Client: My target is a killer toxin Kp4 domain-containing protein from Emmonsia crescens, possibly just one domain of it.

Target sequence: MKLSVVLPLVFALFAASENANRNCWGDGKCQQHGCQLEVLKKKIYGKKGGLFKIWKEGTELACCGDGEERLCAYTEKDMSMTDVTGALVNLLELGCRRCGQYDGLIIKA

My starting minibinder, 73 residues long: QEAAADAATEAQLAEYEAELEKLEEKLKKNPSSVKTKRKVLKIAKKVEKQGKPSKSRKRVIKKLEKLFDRMFA

Computed backbone of the complex, before any changes:
Amino acid sequence: MKLSVVLPLVFALFAASENANRNCWGDGKCQQHGCQLEVLKKKIYGKKGGLFKIWKEGTELACCGDGEERLCAYTEKDMSMTDVTGALVNLLELGCRRCGQYDGLIIKA
Amino acid sequence: QEAAADAATEAQLAEYEAELEKLEEKLKKNPSSVKTKRKVLKIAKKVEKQGKPSKSRKRVIKKLEKLFDRMFA
């Protein structure tokens, strides 16, 4: 039966597409105790410039914690505060506690 | 034609404002509601894309800013 060969290929394509930009991945520092995404989001939202300000690709939006407890947010593309806020809501909904990425927003230790 | 387009824009902004008032009440009752937060964000994105300045648009943006403050306070 040829159906089983098609199914694994289709699942692999969906898994790769959904995981690449929307996950809670990070390096080993992400497994340590430290500043959490819930705290970091408050610092990100506190930034000035208004709801529709565009943050350019490569911006360090904010950080919380010190040393090994540090957690920072970065943009990998131009994003409005609305885009950043939406990505943060979705990261928290995925269950991310510290690190992750969602549609251009990167959280890393 | 311009007057008709302006009226449609004003009607849409009024709809957003009314919906945001409902969402504000929901957030007061359940501040952690992800569903409510997503609805606010959806309206924010629509207002962002409808970029024509107006007094009504400013009023909607101010309400959005209040809701964002409430969502992330």

Where does it sit?

Consultant: Its second and third helices lie against a mostly helical site, including the target's Tyr45 and the stretch from Met81 to Glu93, with Leu51, Phe52 and Ser80 in loops. Every structure and binding change here is computed, not measured. Mutated residues always belong to the binder, and their contact partners to the target.

Client: The first step is Lys45 to Arg, Glu48 to Asp and Leu64 to Tyr. Lys45 touches Thr82 and salt-bridges Asp83, Glu48 touches Phe52 and hydrogen-bonds Ser80, and Leu64 meets Leu51. How would this fare?

Consultant: Likely far worse than the start, which remains the working design. No reliable binding arrangement emerges. Charges are preserved, so altered reach or bulk may be responsible.

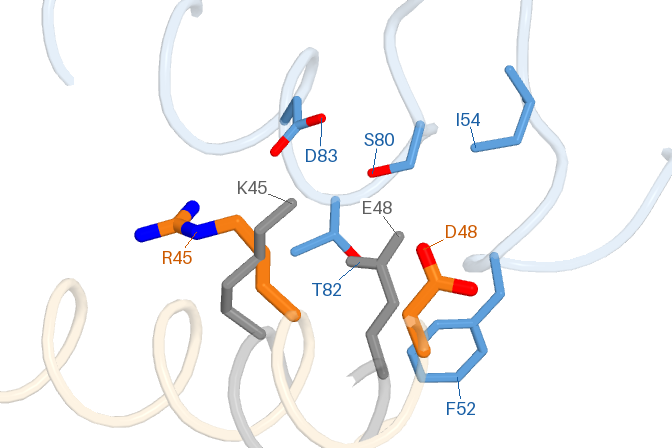
Glu48 to Asp and Lys45 to Arg near target Ser80, Thr82 and Asp83, with old side chains gray, new ones orange and target residues blue. Only one of the repeated predictions is pictured each time, with dashes for its possible hydrogen bonds; the text counts only contacts that most of the models share.

Client: What is the impact of Leu41 to Phe, Phe68 to Tyr and Ala73 to Val? Leu41 covers Thr85, Gly86 and Val89, Phe68 contacts Tyr45, Leu51 and Thr85, and Ala73 grazes Lys42.

Consultant: Predicted binding strength decreases. Tyr68 adds a hydrogen bond to Thr85, but Phe41 keeps only Gly86, and Val73 has no lasting contact. Perhaps the rigid ring at 41 fits poorly against the target helix.

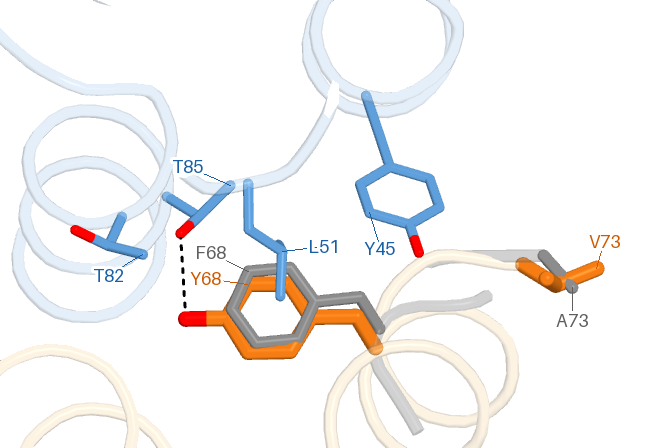
Phe68 to Tyr and Ala73 to Val, with target Tyr45, Leu51 and Thr85.

Client: Should we expect improvement from Lys45 to Met, Ile61 to Val and Phe68 to Leu? Ile61 rests on Phe52; the others sit as before.

Consultant: No, expect a decline. Val61 still reaches Phe52, but uncharged Met45 loses the Asp83 salt bridge and the smaller Leu68 loses Thr85. Either loss could matter.

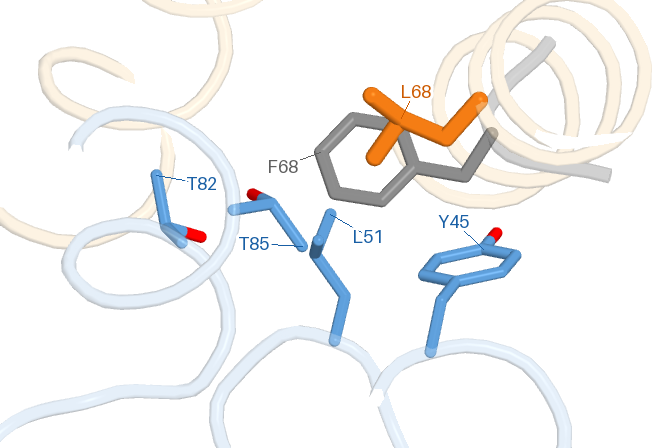
Phe68 to Leu, with target Tyr45, Leu51 and Thr85.

Client: Would Glu48 to Lys, Glu65 to Gln and Phe68 to Glu strengthen the grip? Glu48 bonds to Ser80, while Glu65, through a backbone hydrogen bond, and Phe68 both meet Tyr45.

Consultant: No, the modelled grip weakens sharply, and the binder's placement becomes uncertain. Burying a carboxylate at 68 is probably costly, though reversing the charge at 48 could also hurt.

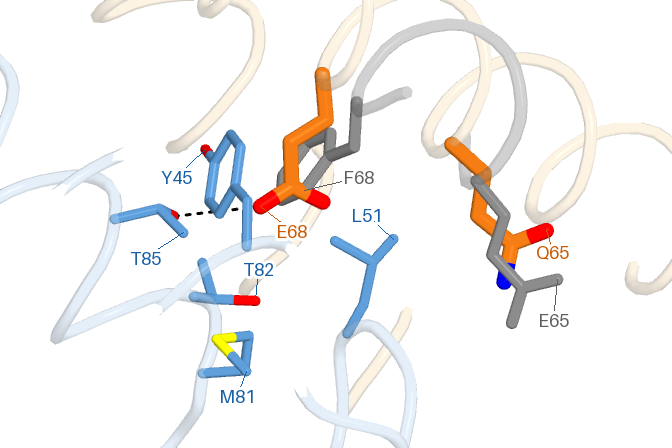
Phe68 to Glu and Glu65 to Gln, with target Tyr45, Leu51 and Thr85.

Client: How does a variant with Leu41 to Val, Leu64 to Ile and Arg70 to Ile stack up? Leu41 spans Thr85, Gly86 and Val89, Leu64 touches Leu51, and Arg70 has no regular partner.

Consultant: Ahead in the predictions, so it becomes the working design. Val41 gives up Val89, Ile64 keeps Leu51, and Ile70 stays clear. The binder's Lys37, Ala44 and Arg57 now reach Val89, Thr82 and Phe52, respectively. A shorter residue at 41 may let the helices settle closer, but the three mutations share the credit.

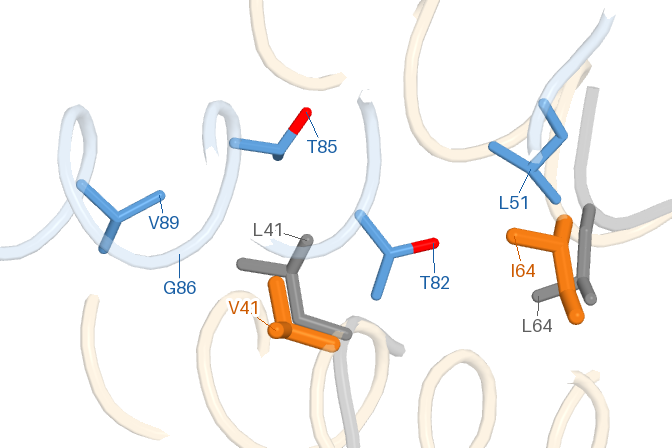
Leu41 to Val and Leu64 to Ile, with target Leu51, Thr85, Gly86 and Val89.

Client: What happens to affinity with Val34 to Ile and Glu48 to Phe? Val34 touches Glu93. Glu48 contacts Phe52 and Ser80, but lies near the similarly charged Asp83.

Consultant: Predicted affinity falls steeply, with no trustworthy complex. Phenylalanine removes the repulsion but cannot hydrogen-bond to Ser80, which may matter more.

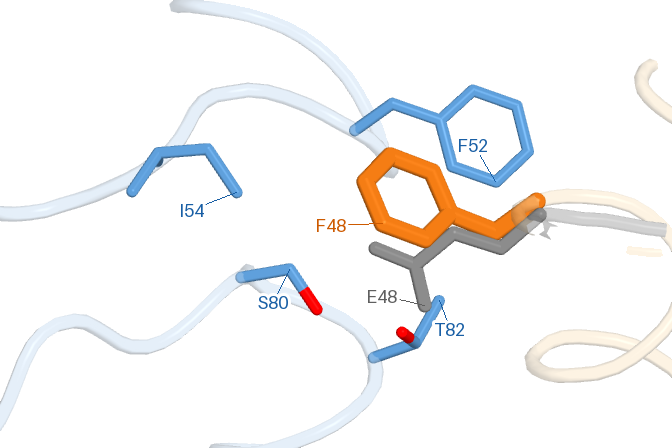
Glu48 to Phe, with target Phe52, Ser80 and Thr82.

Client: Suppose the binder carried Ile61 to Ala and Phe72 to Met. Ile61 lies on Leu51 and Phe52, and Phe72 on target Lys41, Tyr45, Thr85 and Leu88.

Consultant: It would likely do better, and both mutations carry forward. Ala61 keeps both partners, and Met72 all but Thr85. The binder's Glu65 leaves Tyr45 to touch Gly50 and hydrogen-bond the Leu51 backbone, while Glu48 gains Thr82, although Val41 loses Thr85 and Phe68 loses Tyr45. Less bulk plausibly lets the third helix reseat against the loop.

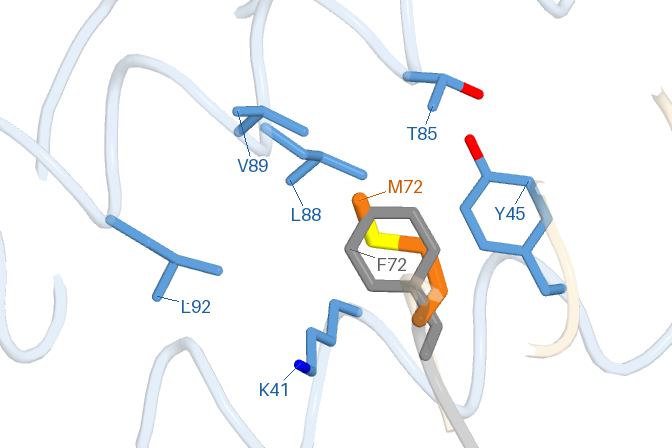
Phe72 to Met, with target Lys41, Tyr45, Thr85 and Leu88.

Client: What do Ala61 to Leu, Glu65 to Tyr and Phe68 to Asn do? All three touch Leu51. Ala61 also meets Phe52, Glu65 meets Gly50, and Phe68 meets Met81, Thr82 and Thr85.

Consultant: Computed binding strength drops greatly, leaving no dependable model of the contacts. Larger residues may crowd the loop, while asparagine offers little nonpolar surface.

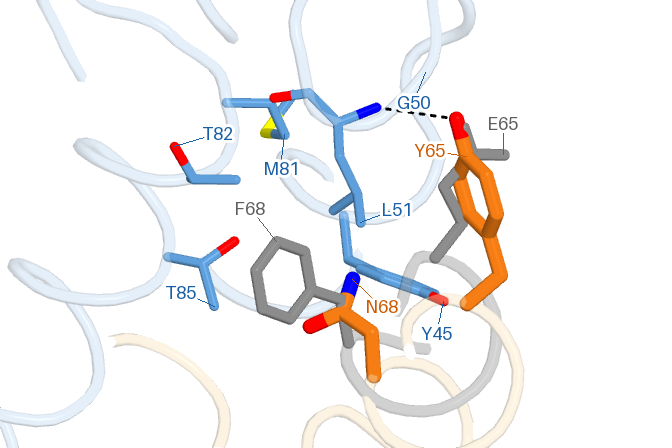
Phe68 to Asn and Glu65 to Tyr, with target Gly50, Leu51, Met81 and Thr85.

Client: Would we gain from Val34 to Arg, Glu48 to Trp and Ile64 to Val? Val34 touches Glu93, Ile64 touches Leu51, and Glu48 contacts Phe52 and hydrogen-bonds both Ser80 and Thr82.

Consultant: No, expect a large decline, with the docking unresolved. Tryptophan probably cannot replace those two hydrogen bonds, though the other mutations may contribute.

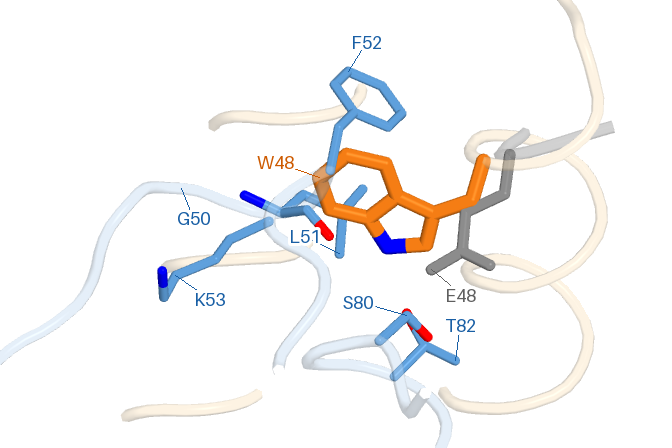
Glu48 to Trp, with the variant laid onto the earlier design's pose near target Phe52, Ser80 and Thr82.

Client: Would Glu48 to Tyr, Glu65 to Gln and Met72 to Gln tighten the hold? Glu48 bonds to Ser80 and Thr82, Glu65 lies against Gly50 and Leu51, and Met72 against target Lys41, Tyr45 and Leu88.

Consultant: No, the predicted hold is much weaker. Tyr48 touches Phe52 and Ile54 without either hydrogen bond. Gln65 retains just its bond to the Leu51 backbone, and Gln72 just Tyr45. Polar anchoring and nonpolar packing both appear to suffer.

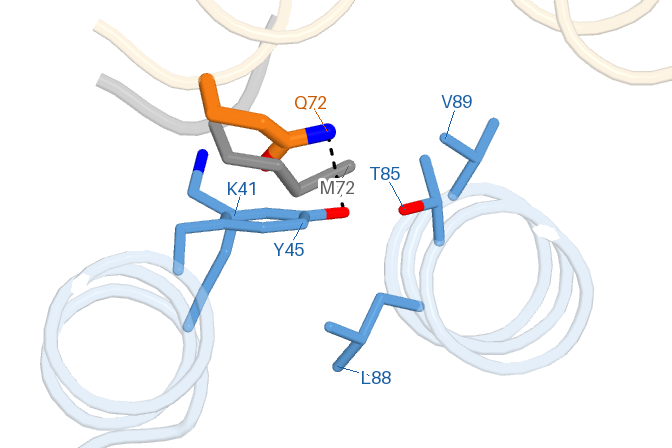
Met72 to Gln, with target Lys41, Tyr45 and Leu88.

Client: How does Ala44 to Ser with Arg57 to Asn compare? They touch Thr82 and Phe52, respectively.

Consultant: Roughly level in the model, so the working design stays. Both contacts persist, Ser44 adds a hydrogen bond to Thr82, and the binder's Lys45 salt-bridges Asp83, but Glu48 loses Phe52. The new polar bonds may merely replace bonds to water.

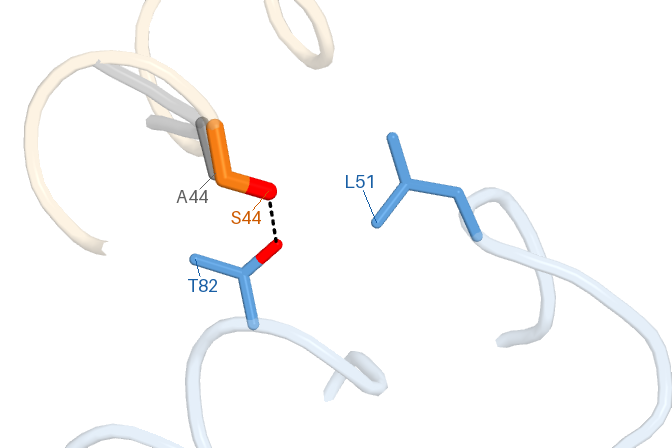
Ala44 to Ser, with target Leu51 and Thr82.

Client: How does affinity respond to Val41 to Glu and Ala44 to Thr? Val41 sits on Gly86, and Ala44 on Thr82.

Consultant: It is predicted to fall a long way, and no convincing complex forms. A charge pressed against glycine has no side chain to pair with, and branched threonine may crowd Thr82.

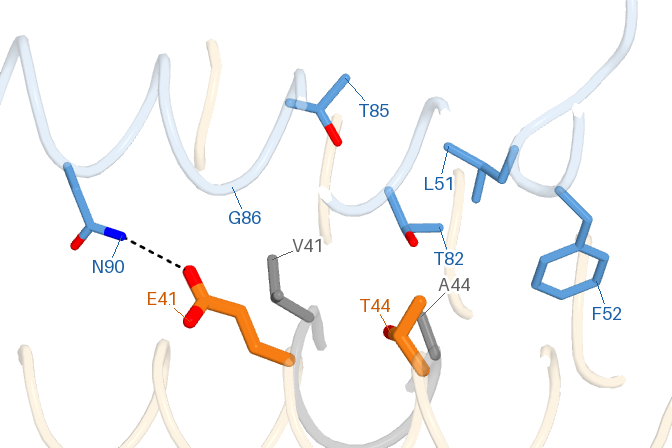
Val41 to Glu and Ala44 to Thr, with target Thr82, Thr85 and Gly86.

Client: How would the binder fare with Lys58 to Asp, Lys63 to Leu and Asp69 to Pro? Neither lysine consistently touches the target, while Asp69 now salt-bridges target Lys48.

Consultant: Likely better, and this becomes the working design. Pro69 trades the salt bridge for packing on Tyr45, which the binder's Phe68 also regains. Asp58 and Leu63 remain off the interface. Proline often disrupts helices, but this near the end it may be tolerated and help cover the tyrosine. Its own contribution is not isolated.

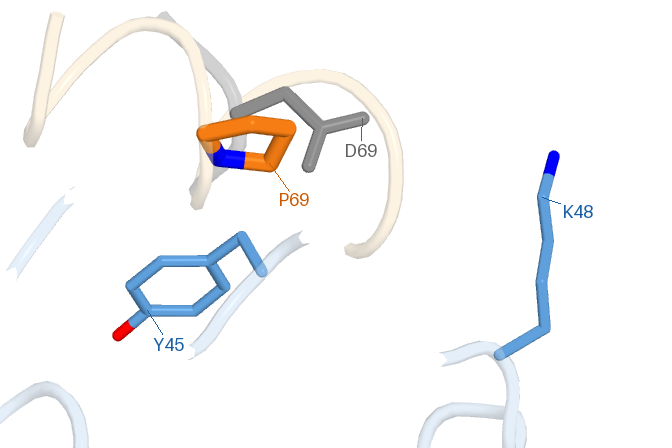
Asp69 to Pro, with target Tyr45 and Lys48.

Client: What is the effect of Val34 to Phe, Lys37 to Glu and Lys45 to Met? They contact Glu93, Val89 and Thr82, respectively.

Consultant: Predicted binding strength decreases greatly. Phe34 spreads over Val89, Leu92 and Glu93, Glu37 bonds to target Lys41 and Tyr45, and Met45 only brushes Thr82 and Gly86. The binder's Arg38 swaps Asn90 for Val89 and Glu93, Val41 loses Gly86, and Phe68 loses Thr82. The new contacts seem to come with a shift into a poorer fit.

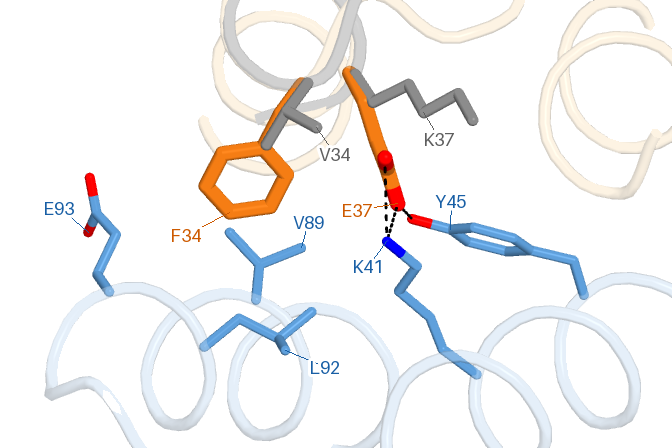
Val34 to Phe and Lys37 to Glu, with the old binder laid onto the new pose near target Lys41, Tyr45, Val89 and Glu93.

Client: Should Glu65 to Gln with Phe68 to Leu help? Glu65 meets Gly50 and Leu51, and Phe68 touches Tyr45, Leu51, Met81, Thr82 and Thr85.

Consultant: No, a steep decline is expected. Gln65 loses the hydrogen bond to the Leu51 backbone, and Leu68 keeps only Tyr45 and Thr85. Leucine seems too small to bridge loop and helix, and contacts gained elsewhere do not compensate.

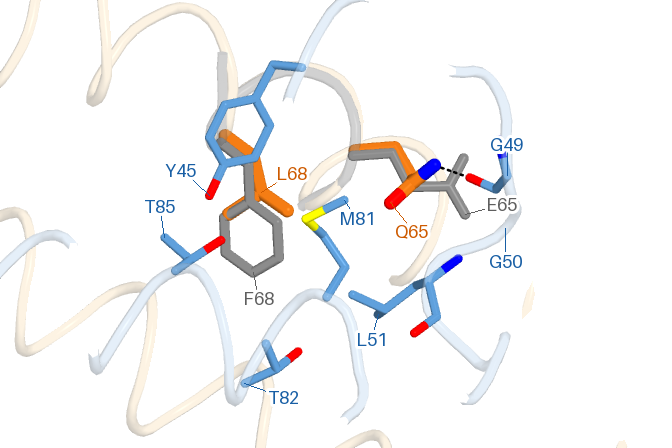
Phe68 to Leu and Glu65 to Gln, with target Tyr45, Leu51, Met81 and Thr85.

Client: Would Ala5 to Val, Glu19 to Gln and Ala61 to Val strengthen binding? The first two lie off the interface in the first helix, and Ala61 touches Leu51 and Phe52.

Consultant: No, predicted binding weakens. Val61 keeps both partners and the other two make no contact, so the contacts leave this unexplained. Extra bulk at 61 is one possibility.

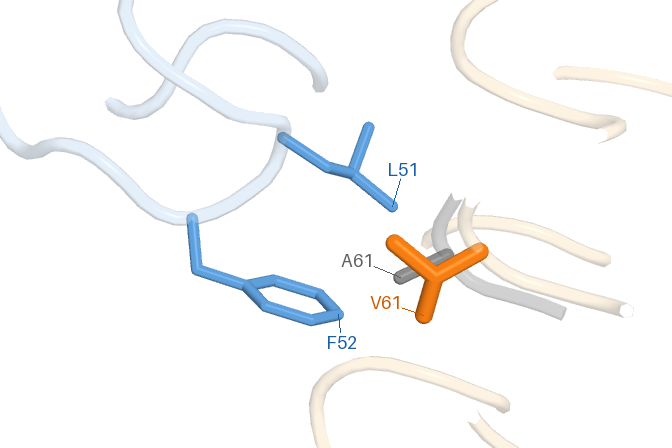
Ala61 to Val, with target Leu51 and Phe52.

Client: Which design is best overall?

Consultant: The one combining Val41, Asp58, Ala61, Leu63, Ile64, Pro69, Ile70 and Met72. It is predicted to bind far better than the start, with a confidently modelled interface.

Its sequence: QEAAADAATEAQLAEYEAELEKLEEKLKKNPSSVKTKRKVVKIAKKVEKQGKPSKSRDRVAKLIEKLFPIMMA

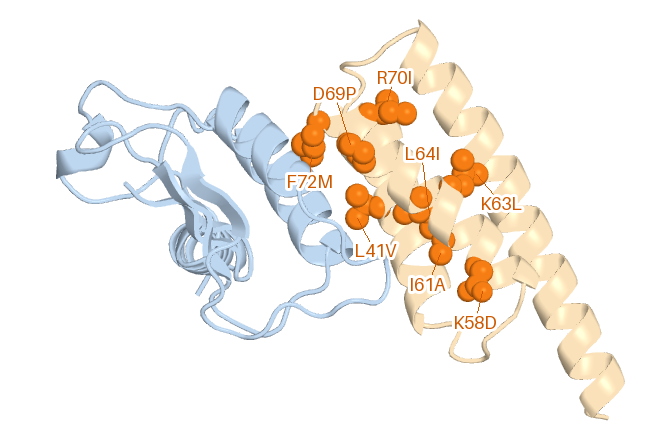
The whole final complex, with the target pale blue, the binder pale orange and side chains that differ from the start as orange spheres.

Client: So what does this target want?

Consultant: The predictions favor a nonpolar core with polar anchors. The binder's Phe68 bridges Tyr45, Leu51, Met81, Thr82 and Thr85, with Pro69 and Met72 also covering Tyr45, and Ile64 on Leu51. Compact residues suit the close approaches: valine at 41 over Gly86, alanine or serine at 44 against Thr82, and alanine at 61 against Leu51 and Phe52. Glu48 hydrogen-bonds Ser80 and Thr82, Glu65 the Leu51 backbone, and Arg38 Asn90.

Every variant replacing Val34, Lys45, Glu48, Glu65 or Phe68 is predicted to bind worse, though each also carries other mutations. With that caution, the predictions favor keeping those residues and avoiding bulk at 41 and 61, charge at 41 and 68, and aromatic rings at 48.